# Side-chain replacements in a nanobody against a Pseudomonas DUF3304 protein

The target was a DUF3304 domain-containing protein from Pseudomonas.

Target sequence: MYLVITHWDIALPTVNVHYSKAGRDEFRYIWNVQDRIYKGGMLPGGGAMDNGVLFPDDEFFMEFSWWSNKGGRNHCISITPKWPNTDIYLDADGNIDMRKESGTDADRLKECQWDLAKP

Starting nanobody, numbered sequentially along the chain: QVQLVESGGGLVQAGGSLRLSCAASGRTDNINVMGWFRQAPGKEREFVAAINLSDGSTYYADSVKGRFTISRDNAKNTVYLQMNSLKPEDTAVYYCAASEAPDISAREYFYDYWGQGTQVTVSS

Backbone model:
Amino acid sequence: MYLVITHWDIALPTVNVHYSKAGRDEFRYIWNVQDRIYKGGMLPGGGAMDNGVLFPDDEFFMEFSWWSNKGGRNHCISITPKWPNTDIYLDADGNIDMRKESGTDADRLKECQWDLAKP
Amino acid sequence: QVQLVESGGGLVQAGGSLRLSCAASGRTDNINVMGWFRQAPGKEREFVAAINLSDGSTYYADSVKGRFTISRDNAKNTVYLQMNSLKPEDTAVYYCAASEAPDISAREYFYDYWGQGTQVTVSS
């Protein structure tokens, strides 16, 4: 038996980026959510959060880019949010922790499509 | 807190050359990338070229490769766009842009600071 939830007050899903408390740098970020641009920083043990959508269409677009305040490469991922939460864990060096035990929702992540800095 | 001022735009015949300059002032010590975008009437602004100020690496849009060259001065306060073999389709307002991000991106939203633009017109 399936319970169908059709209710106006269903909470929006969250997308959470978690930065390791073992990190040493601040990571600056740009979050592009349907062409709404959010900029900020993540200190060790902190992170970033935004909302996804319940029913993304083919045009849904969410990209998250980050880099160390001390330099290095720019990171970018495209995110397809899931209900109720999508979680992304960054290790001490700012790389996505793809280990199974990390809790990262790796099946929701893709390389960013339009990155001219890639070879 | 960072100001970008473009110069060098103007009218030129097809096949000619122009050199654009962009002078950065203010708190420039956090700027890692500078580059150029352009916008033709009725079109979206598009990436032209950028230079990484720390290592000197460059990247060009396919439409300008081999014709345009981006460079910087020794103080890293000014970047130049040498535009050779100009075509009528190069006609646009050219914008200087600067980014605190450590690597080159063609995405506009990576650029934190923008100039007011300089007009380049290439006649047939």

All structures and outcomes were computed predictions, and none was measured in the laboratory.

## CDR3 and the target's strands

In round 1, I104W+Y109I produced a predicted loss in binding relative to the starting design, the first baseline. Binder Y109 had rested against target I30, N32 and I37 and hydrogen-bonded to E63, while binder I104 had only grazed target A117. The variant could not be placed reliably on the target. Isoleucine lacks tyrosine's ring and hydroxyl, a plausible cost, but the two replacements could not be separated.

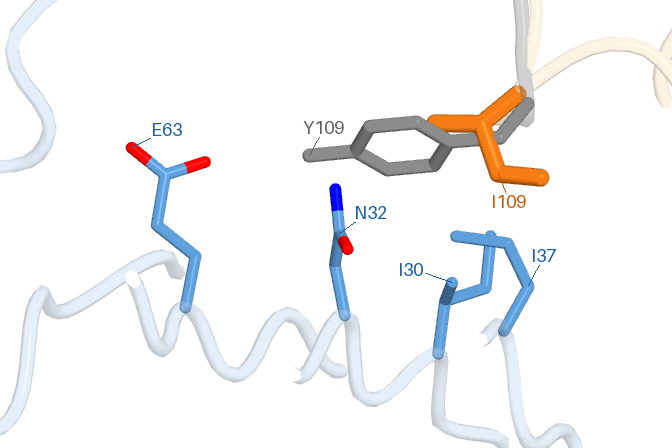
Y109I near target I30, N32, I37 and E63, with the variant laid onto the earlier design's pose, the old side chain gray, the new one orange and target residues blue. In every panel, a dashed line is a polar contact in that particular model; the description keeps to bonds found in a majority of the models.

In round 2, A101N scored far above the baseline in predicted binding. Binder A101 had lain against target W67, and asparagine kept that contact while adding a hydrogen bond to target N74. A short amide probably suited a site with an aromatic ring and a polar partner both within reach. A101N was carried forward.

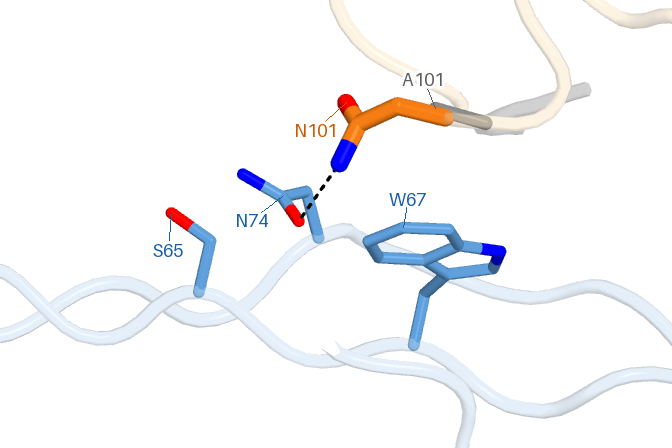
A101N with target S65, W67 and N74.

With I104L+Y109R in round 3, the nanobody became a much weaker predicted binder. In the baseline, binder Y109 covered target I30, N32 and I37 and formed hydrogen bonds to N32 and the K39 backbone, while binder I104 brushed target A117 and K118. No dependable binding arrangement emerged for the variant. A charged arginine may have been a poor match for the two target isoleucines, although it was not tested alone.

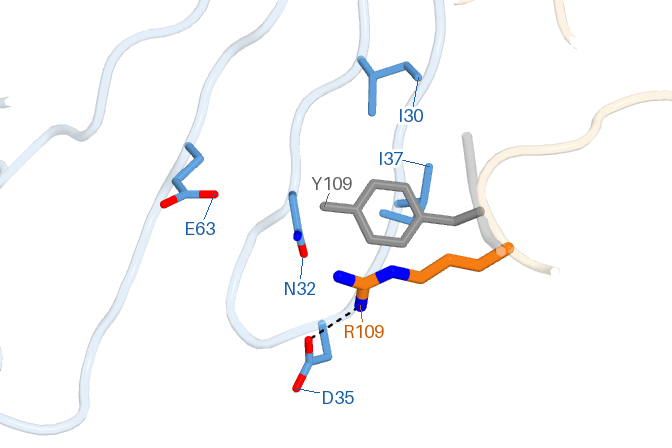
Y109R with target I30, N32, D35, I37 and E63.

## CDR2, CDR3 and the target's C-terminal loop

In round 4, Y59M+R107N caused a large predicted loss in binding. Binder Y59, in CDR2, had lain along target L116 to P119 and hydrogen-bonded to the L116 backbone, whereas methionine made no lasting contact. Binder R107 had formed salt bridges with target E63 and D115, but the shorter, neutral asparagine only skimmed I37.

Binder Y109 also lost its hold on target I30 and N32. New interactions, including a salt bridge from binder E100 to target R28 and a hydrogen bond from binder N101 to target S65, apparently did not compensate.

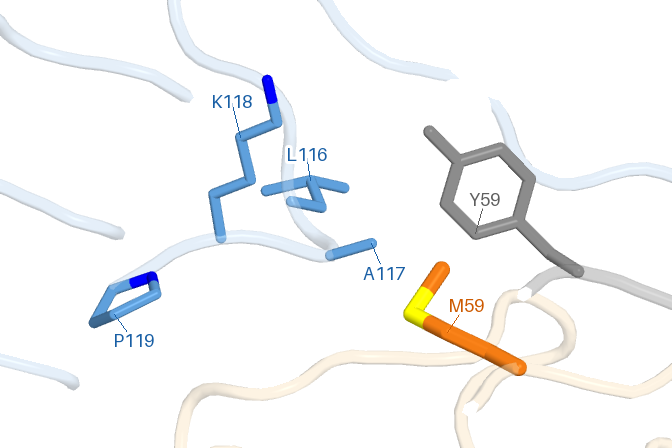
Y59M with target L116, A117, K118 and P119.

In round 5, the prediction placed I104A far below the baseline. The light contact of binder I104 with target A117 and K118 disappeared. Binder R107 gave up its salt bridge to target E63 and settled against W114 and L116, binder Y59 left target K118, and binder E100 paired with target R28. So large an effect from a marginal contact suggested that bulk at position 104 helped to position the surrounding loop.

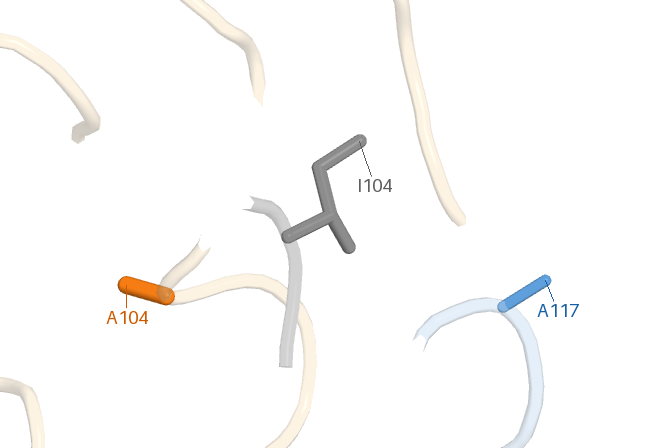
I104A with target A117.

After S105K+Y109K in round 6, the nanobody was predicted to bind much more weakly. Binder K105 turned the serine's hydrogen bond with target D115 into a salt bridge. Binder K109 still touched target I37 and hydrogen-bonded to the D35 backbone, but lacked the tyrosine's contacts with I30, N32 and K39.

Elsewhere, binder R107 switched from target E63 to D35, binder F110 reached target I37, and binder N101 lost its hydrogen bond to target N74. The new charge pairs seemed a poor exchange for the tyrosine's broad footprint.

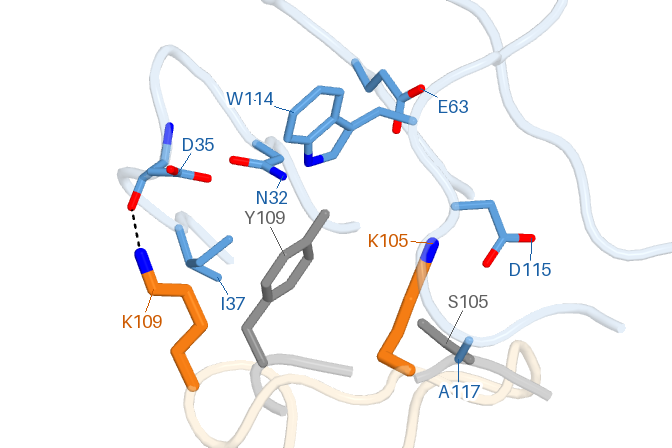
S105K+Y109K with target N32, D35, I37, E63, W114, D115 and A117.

In round 7, D29F+I104L produced a predicted gain in binding. Binder position 29, in CDR1, had no persistent target contact before or after. Binder L104 settled against target P119, where isoleucine had only brushed A117 and K118. Binder E100 gained a salt bridge to target R28, and binder R107 came to rest on target W114.

Leucine branches farther from the backbone than isoleucine and may have met the nonpolar proline ring more easily, but the gain could not be assigned to either replacement. Both entered the baseline.

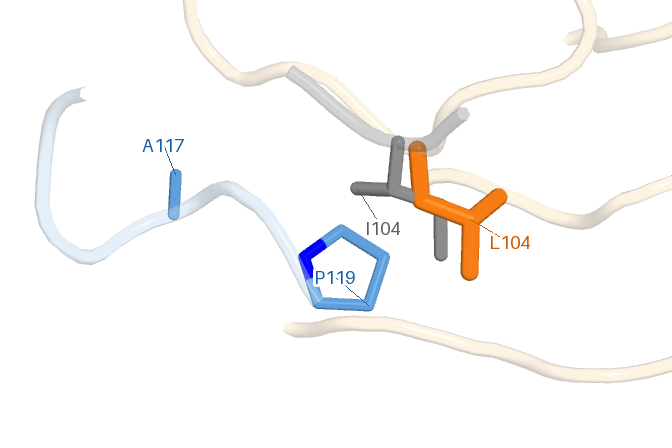
I104L with target A117 and P119.

In round 8, L104W+R107V ranked far below the new baseline in predicted binding. Binder L104 and R107 had rested on target P119 and W114, respectively, and the variant's position on the target was uncertain. Tryptophan may have been too large for its site, or valine too short to stand in for an arginine lying against an aromatic ring.

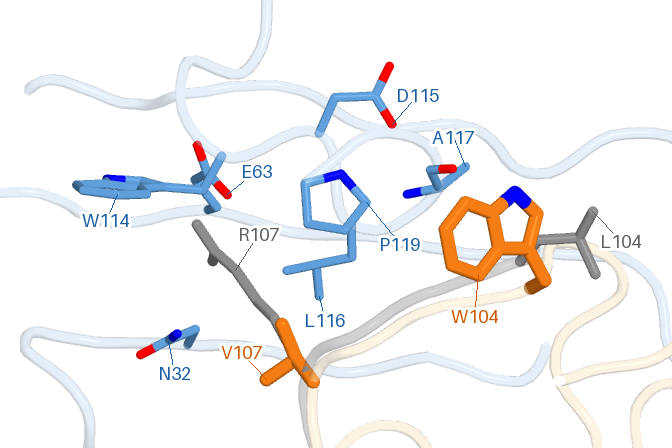
L104W+R107V with target N32, E63, W114, D115, L116, A117 and P119.

## The surface around target W67 and N74

In round 9, N101Y made the nanobody a much weaker predicted binder. The tyrosine kept the contact with target W67 and added one with I30, but the hydrogen bond to N74 was gone. Binder D103 also lost its hydrogen bond and packing with target N74, and binder R107 left target W114. The larger ring probably disturbed the polar contacts around it, at a cost that extra nonpolar contact did not repay.

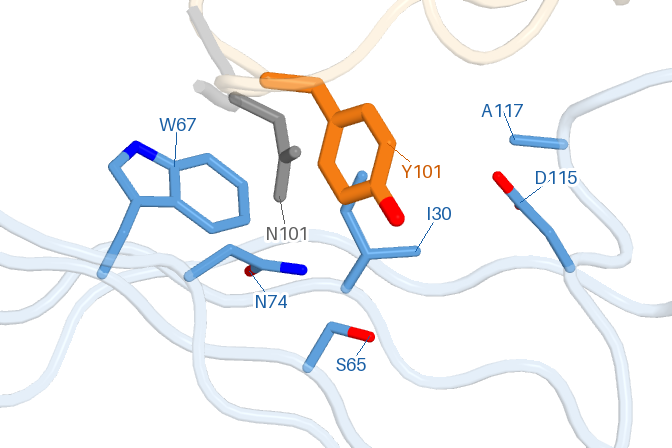
N101Y with target I30, S65, W67, N74, D115 and A117.

In round 10, N101P led to a large drop in predicted binding. Proline still touched target W67 but had no polar group to offer N74. The neighboring binder E100 lost its backbone hydrogen bond to target W67, possibly because proline constrained the loop. Alanine, tyrosine and proline all contacted W67 from this position, so the bond to N74 was the likeliest source of asparagine's advantage.

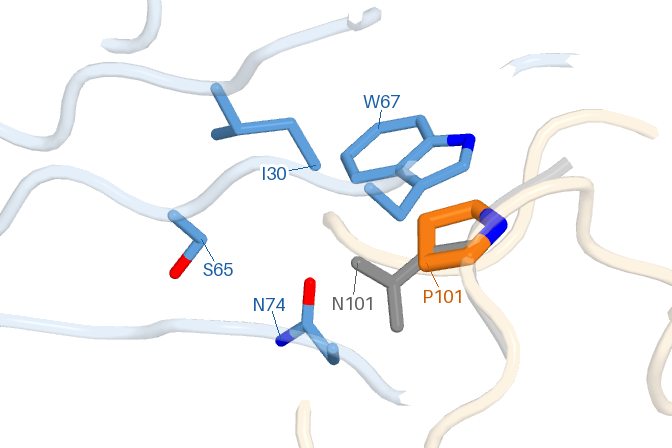
N101P with target I30, S65, W67 and N74.

## Binder residues near target W114 to P119

In round 11, modelled binding for L104G fell far below the baseline. Glycine removed the side chain that had met target P119 and made no lasting contact of its own. It may also have loosened the loop. Together with I104A, this suggested that binder position 104 needed a substantial nonpolar side chain.

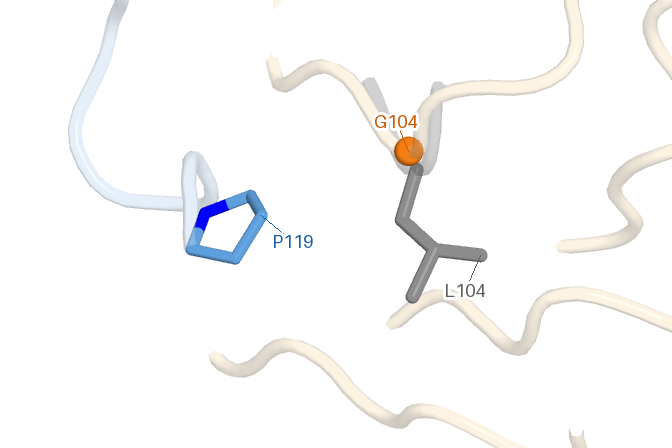
L104G with target P119.

With Y59F+R107T in round 12, the nanobody was expected to bind much more weakly. Binder Y59 had touched target A117 and binder R107 had lain on target W114, and neither new side chain held a contact. Threonine has neither the reach nor the positive charge with which arginine can engage a tryptophan ring. That may have explained the loss, though the hydroxyl at position 59 was removed at the same time.

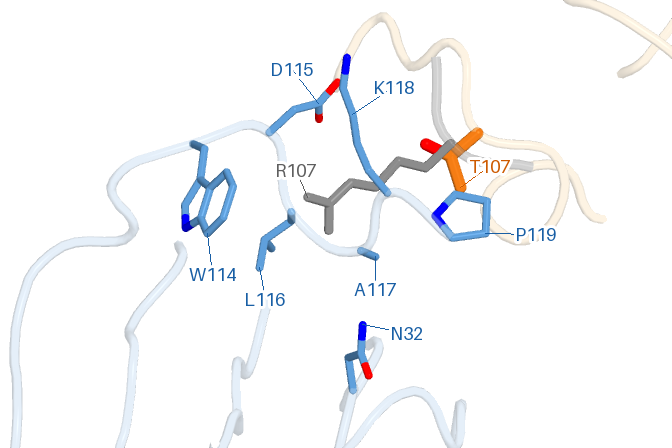
R107T with target N32 and W114 to P119.

In round 13, A106L+Y111F brought a large predicted loss in binding. Binder A106 had only grazed target A117, and binder Y111 had only grazed target K39. Both light contacts vanished, which did not account for a change of this size. An effect on the shape of CDR3, from the added bulk or the missing hydroxyl, remained possible.

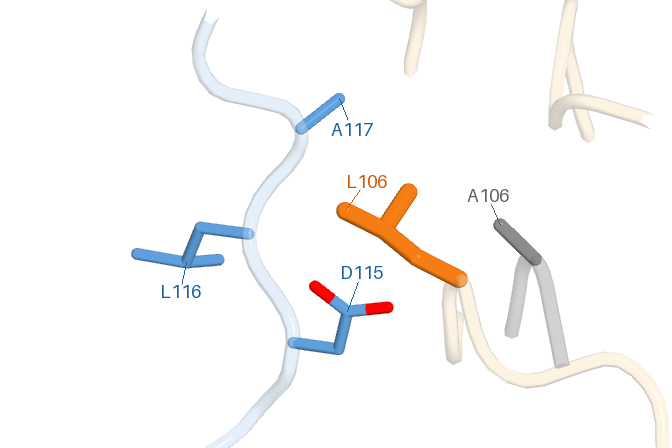
A106L with target D115, L116 and A117.

In round 14, S54I+Y59R scored above the baseline in predicted binding. Binder position 54 stayed out of steady contact with the target, and R59 gave up the tyrosine's contact with target A117 without making another. The contact gained lay in CDR3, between binder P102 and target R73.

Any benefit was therefore probably indirect, and neither CDR2 replacement could be credited alone. The result also suggested that the losses in rounds 4 and 12 owed more to removing R107 than to removing Y59. Both replacements were carried forward.

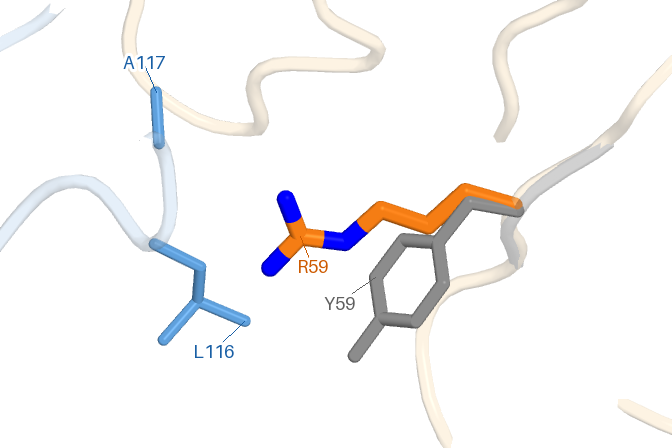
Y59R with target L116 and A117.

## The patch formed by target I30, N32, I37 and K39

After Y109W+D112E in round 15, the nanobody was a much weaker predicted binder. Binder W109 still covered target I30, N32 and I37 and kept the backbone hydrogen bond to K39, but lost the hydrogen bond to N32. Binder E112 preserved the salt bridge to target K39, while binder P102 lost touch with target R73. The missing bond to N32 or the greater size of either side chain may have spoiled an otherwise similar fit.

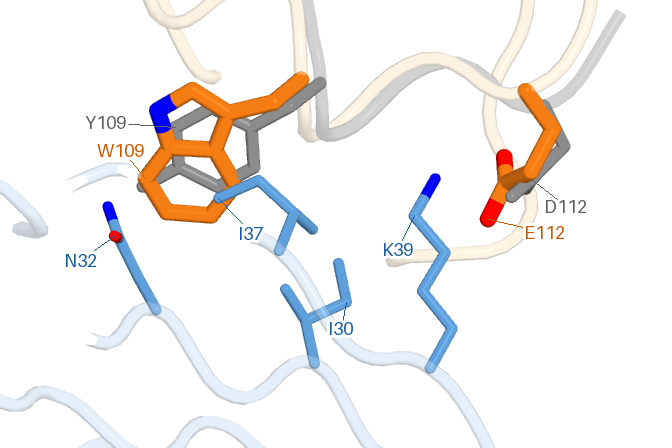
Y109W+D112E with target I30, N32, I37 and K39.

In round 16, Y109I alone produced a large predicted loss in binding. Isoleucine touched target D35 and I37 but lost the tyrosine's contacts with I30 and N32 and its backbone hydrogen bond to K39. The nanobody also shifted on the target. Binder N101 gained contacts with target I30 and S65, binder R107 left target W114 for a salt bridge with D35, and binder P102 left target R73. The tyrosine thus appeared to fix the binder's orientation in a way that a purely nonpolar side chain could not.

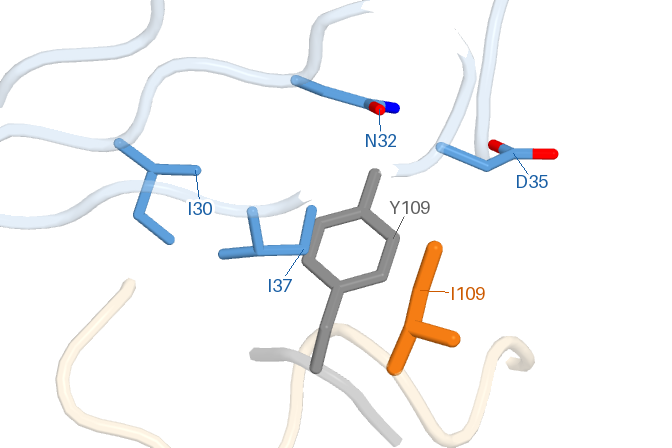
Y109I with target I30, N32, D35 and I37.

## CDR3 and the target's N74 loop

In round 17, the prediction put N101M+P102Q far below the baseline. Binder N101 had contacted target W67 and hydrogen-bonded to N74, while binder P102 had nestled against target W67, R73 and N74. The variant had no reliably modelled complex. Methionine could not reproduce the amide's hydrogen bond, and glutamine lacked proline's compact, rigid ring, so either may have contributed.

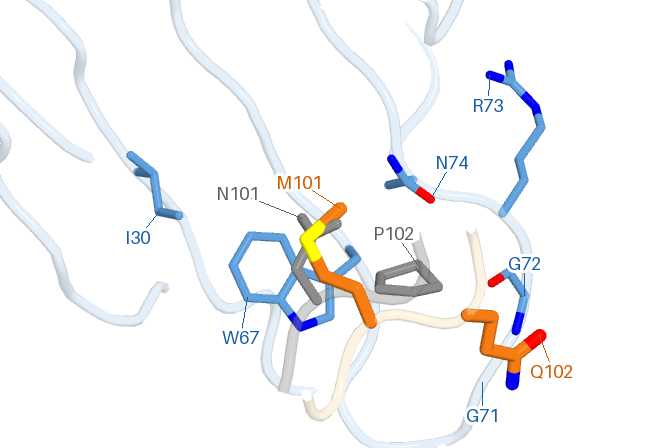
N101M+P102Q with target I30, W67 and G71 to N74.

With D103R+R107I in round 18, predicted binding became much weaker. Binder D103 had lain against target N74 and hydrogen-bonded to it, despite sitting near the like charge of target D115. Binder R107 had rested on target W114. Arginine at 103 could in principle have relieved the repulsion, but the variant could not be positioned with confidence. Loss of the N74 bond, the W114 contact or both may have outweighed any such relief.

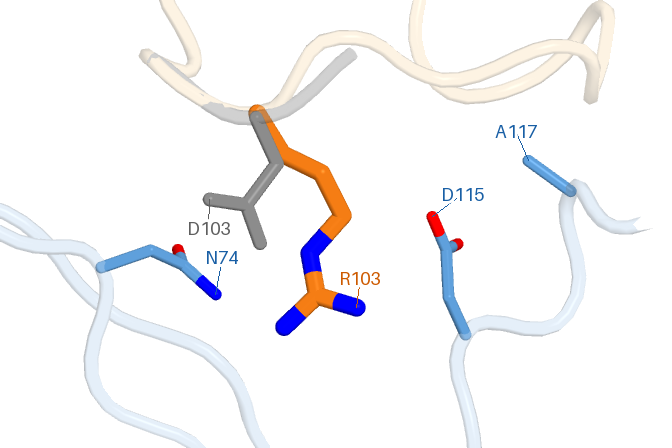
D103R with target N74, D115 and A117.

## The complete interface

The best design was the baseline set in round 14, which carried D29F+S54I+Y59R+A101N+I104L. It was predicted to bind far better than the starting nanobody, with a confidently modelled interface.

Final sequence: QVQLVESGGGLVQAGGSLRLSCAASGRTFNINVMGWFRQAPGKEREFVAAINLIDGSTRYADSVKGRFTISRDNAKNTVYLQMNSLKPEDTAVYYCAASENPDLSAREYFYDYWGQGTQVTVSS

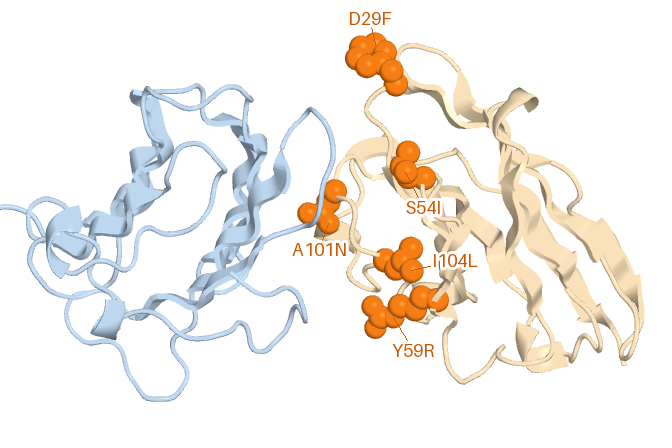
The whole final complex, with the target pale blue, the binder pale orange and side chains that differ from the start shown as orange spheres.

## What the predictions favor

CDR3 carried the interface. Around target W67, R73 and N74, the predictions favored a short hydrogen-bonding amide at binder 101, the best-supported single gain, followed by the retained P102 and D103. On the target's strands, they favored tyrosine at binder 109, covering I30 and I37 and bonding to N32 and the K39 backbone, with binder F110 also on I30. Acidic side chains at binder 100 and 112 paired with target R28 and K39.

The predictions also favored a leucine-sized nonpolar side chain at binder 104, although it was not a principal contact in the final complex. Arginine at binder 107 lay against target W114, and every variant lacking it lost predicted binding, though always with a second replacement present. Binder F29, I54 and R59 made no steady contacts, and their individual value remained unknown.

The predictions argued against tyrosine or proline at binder 101, alanine or glycine at 104, and isoleucine at 109. On weaker evidence from paired replacements, they also disfavored tryptophan at 104 or 109, a positive charge at 109, a shorter neutral side chain at 107, and gaining salt bridges at the expense of the contacts with target N32 and N74.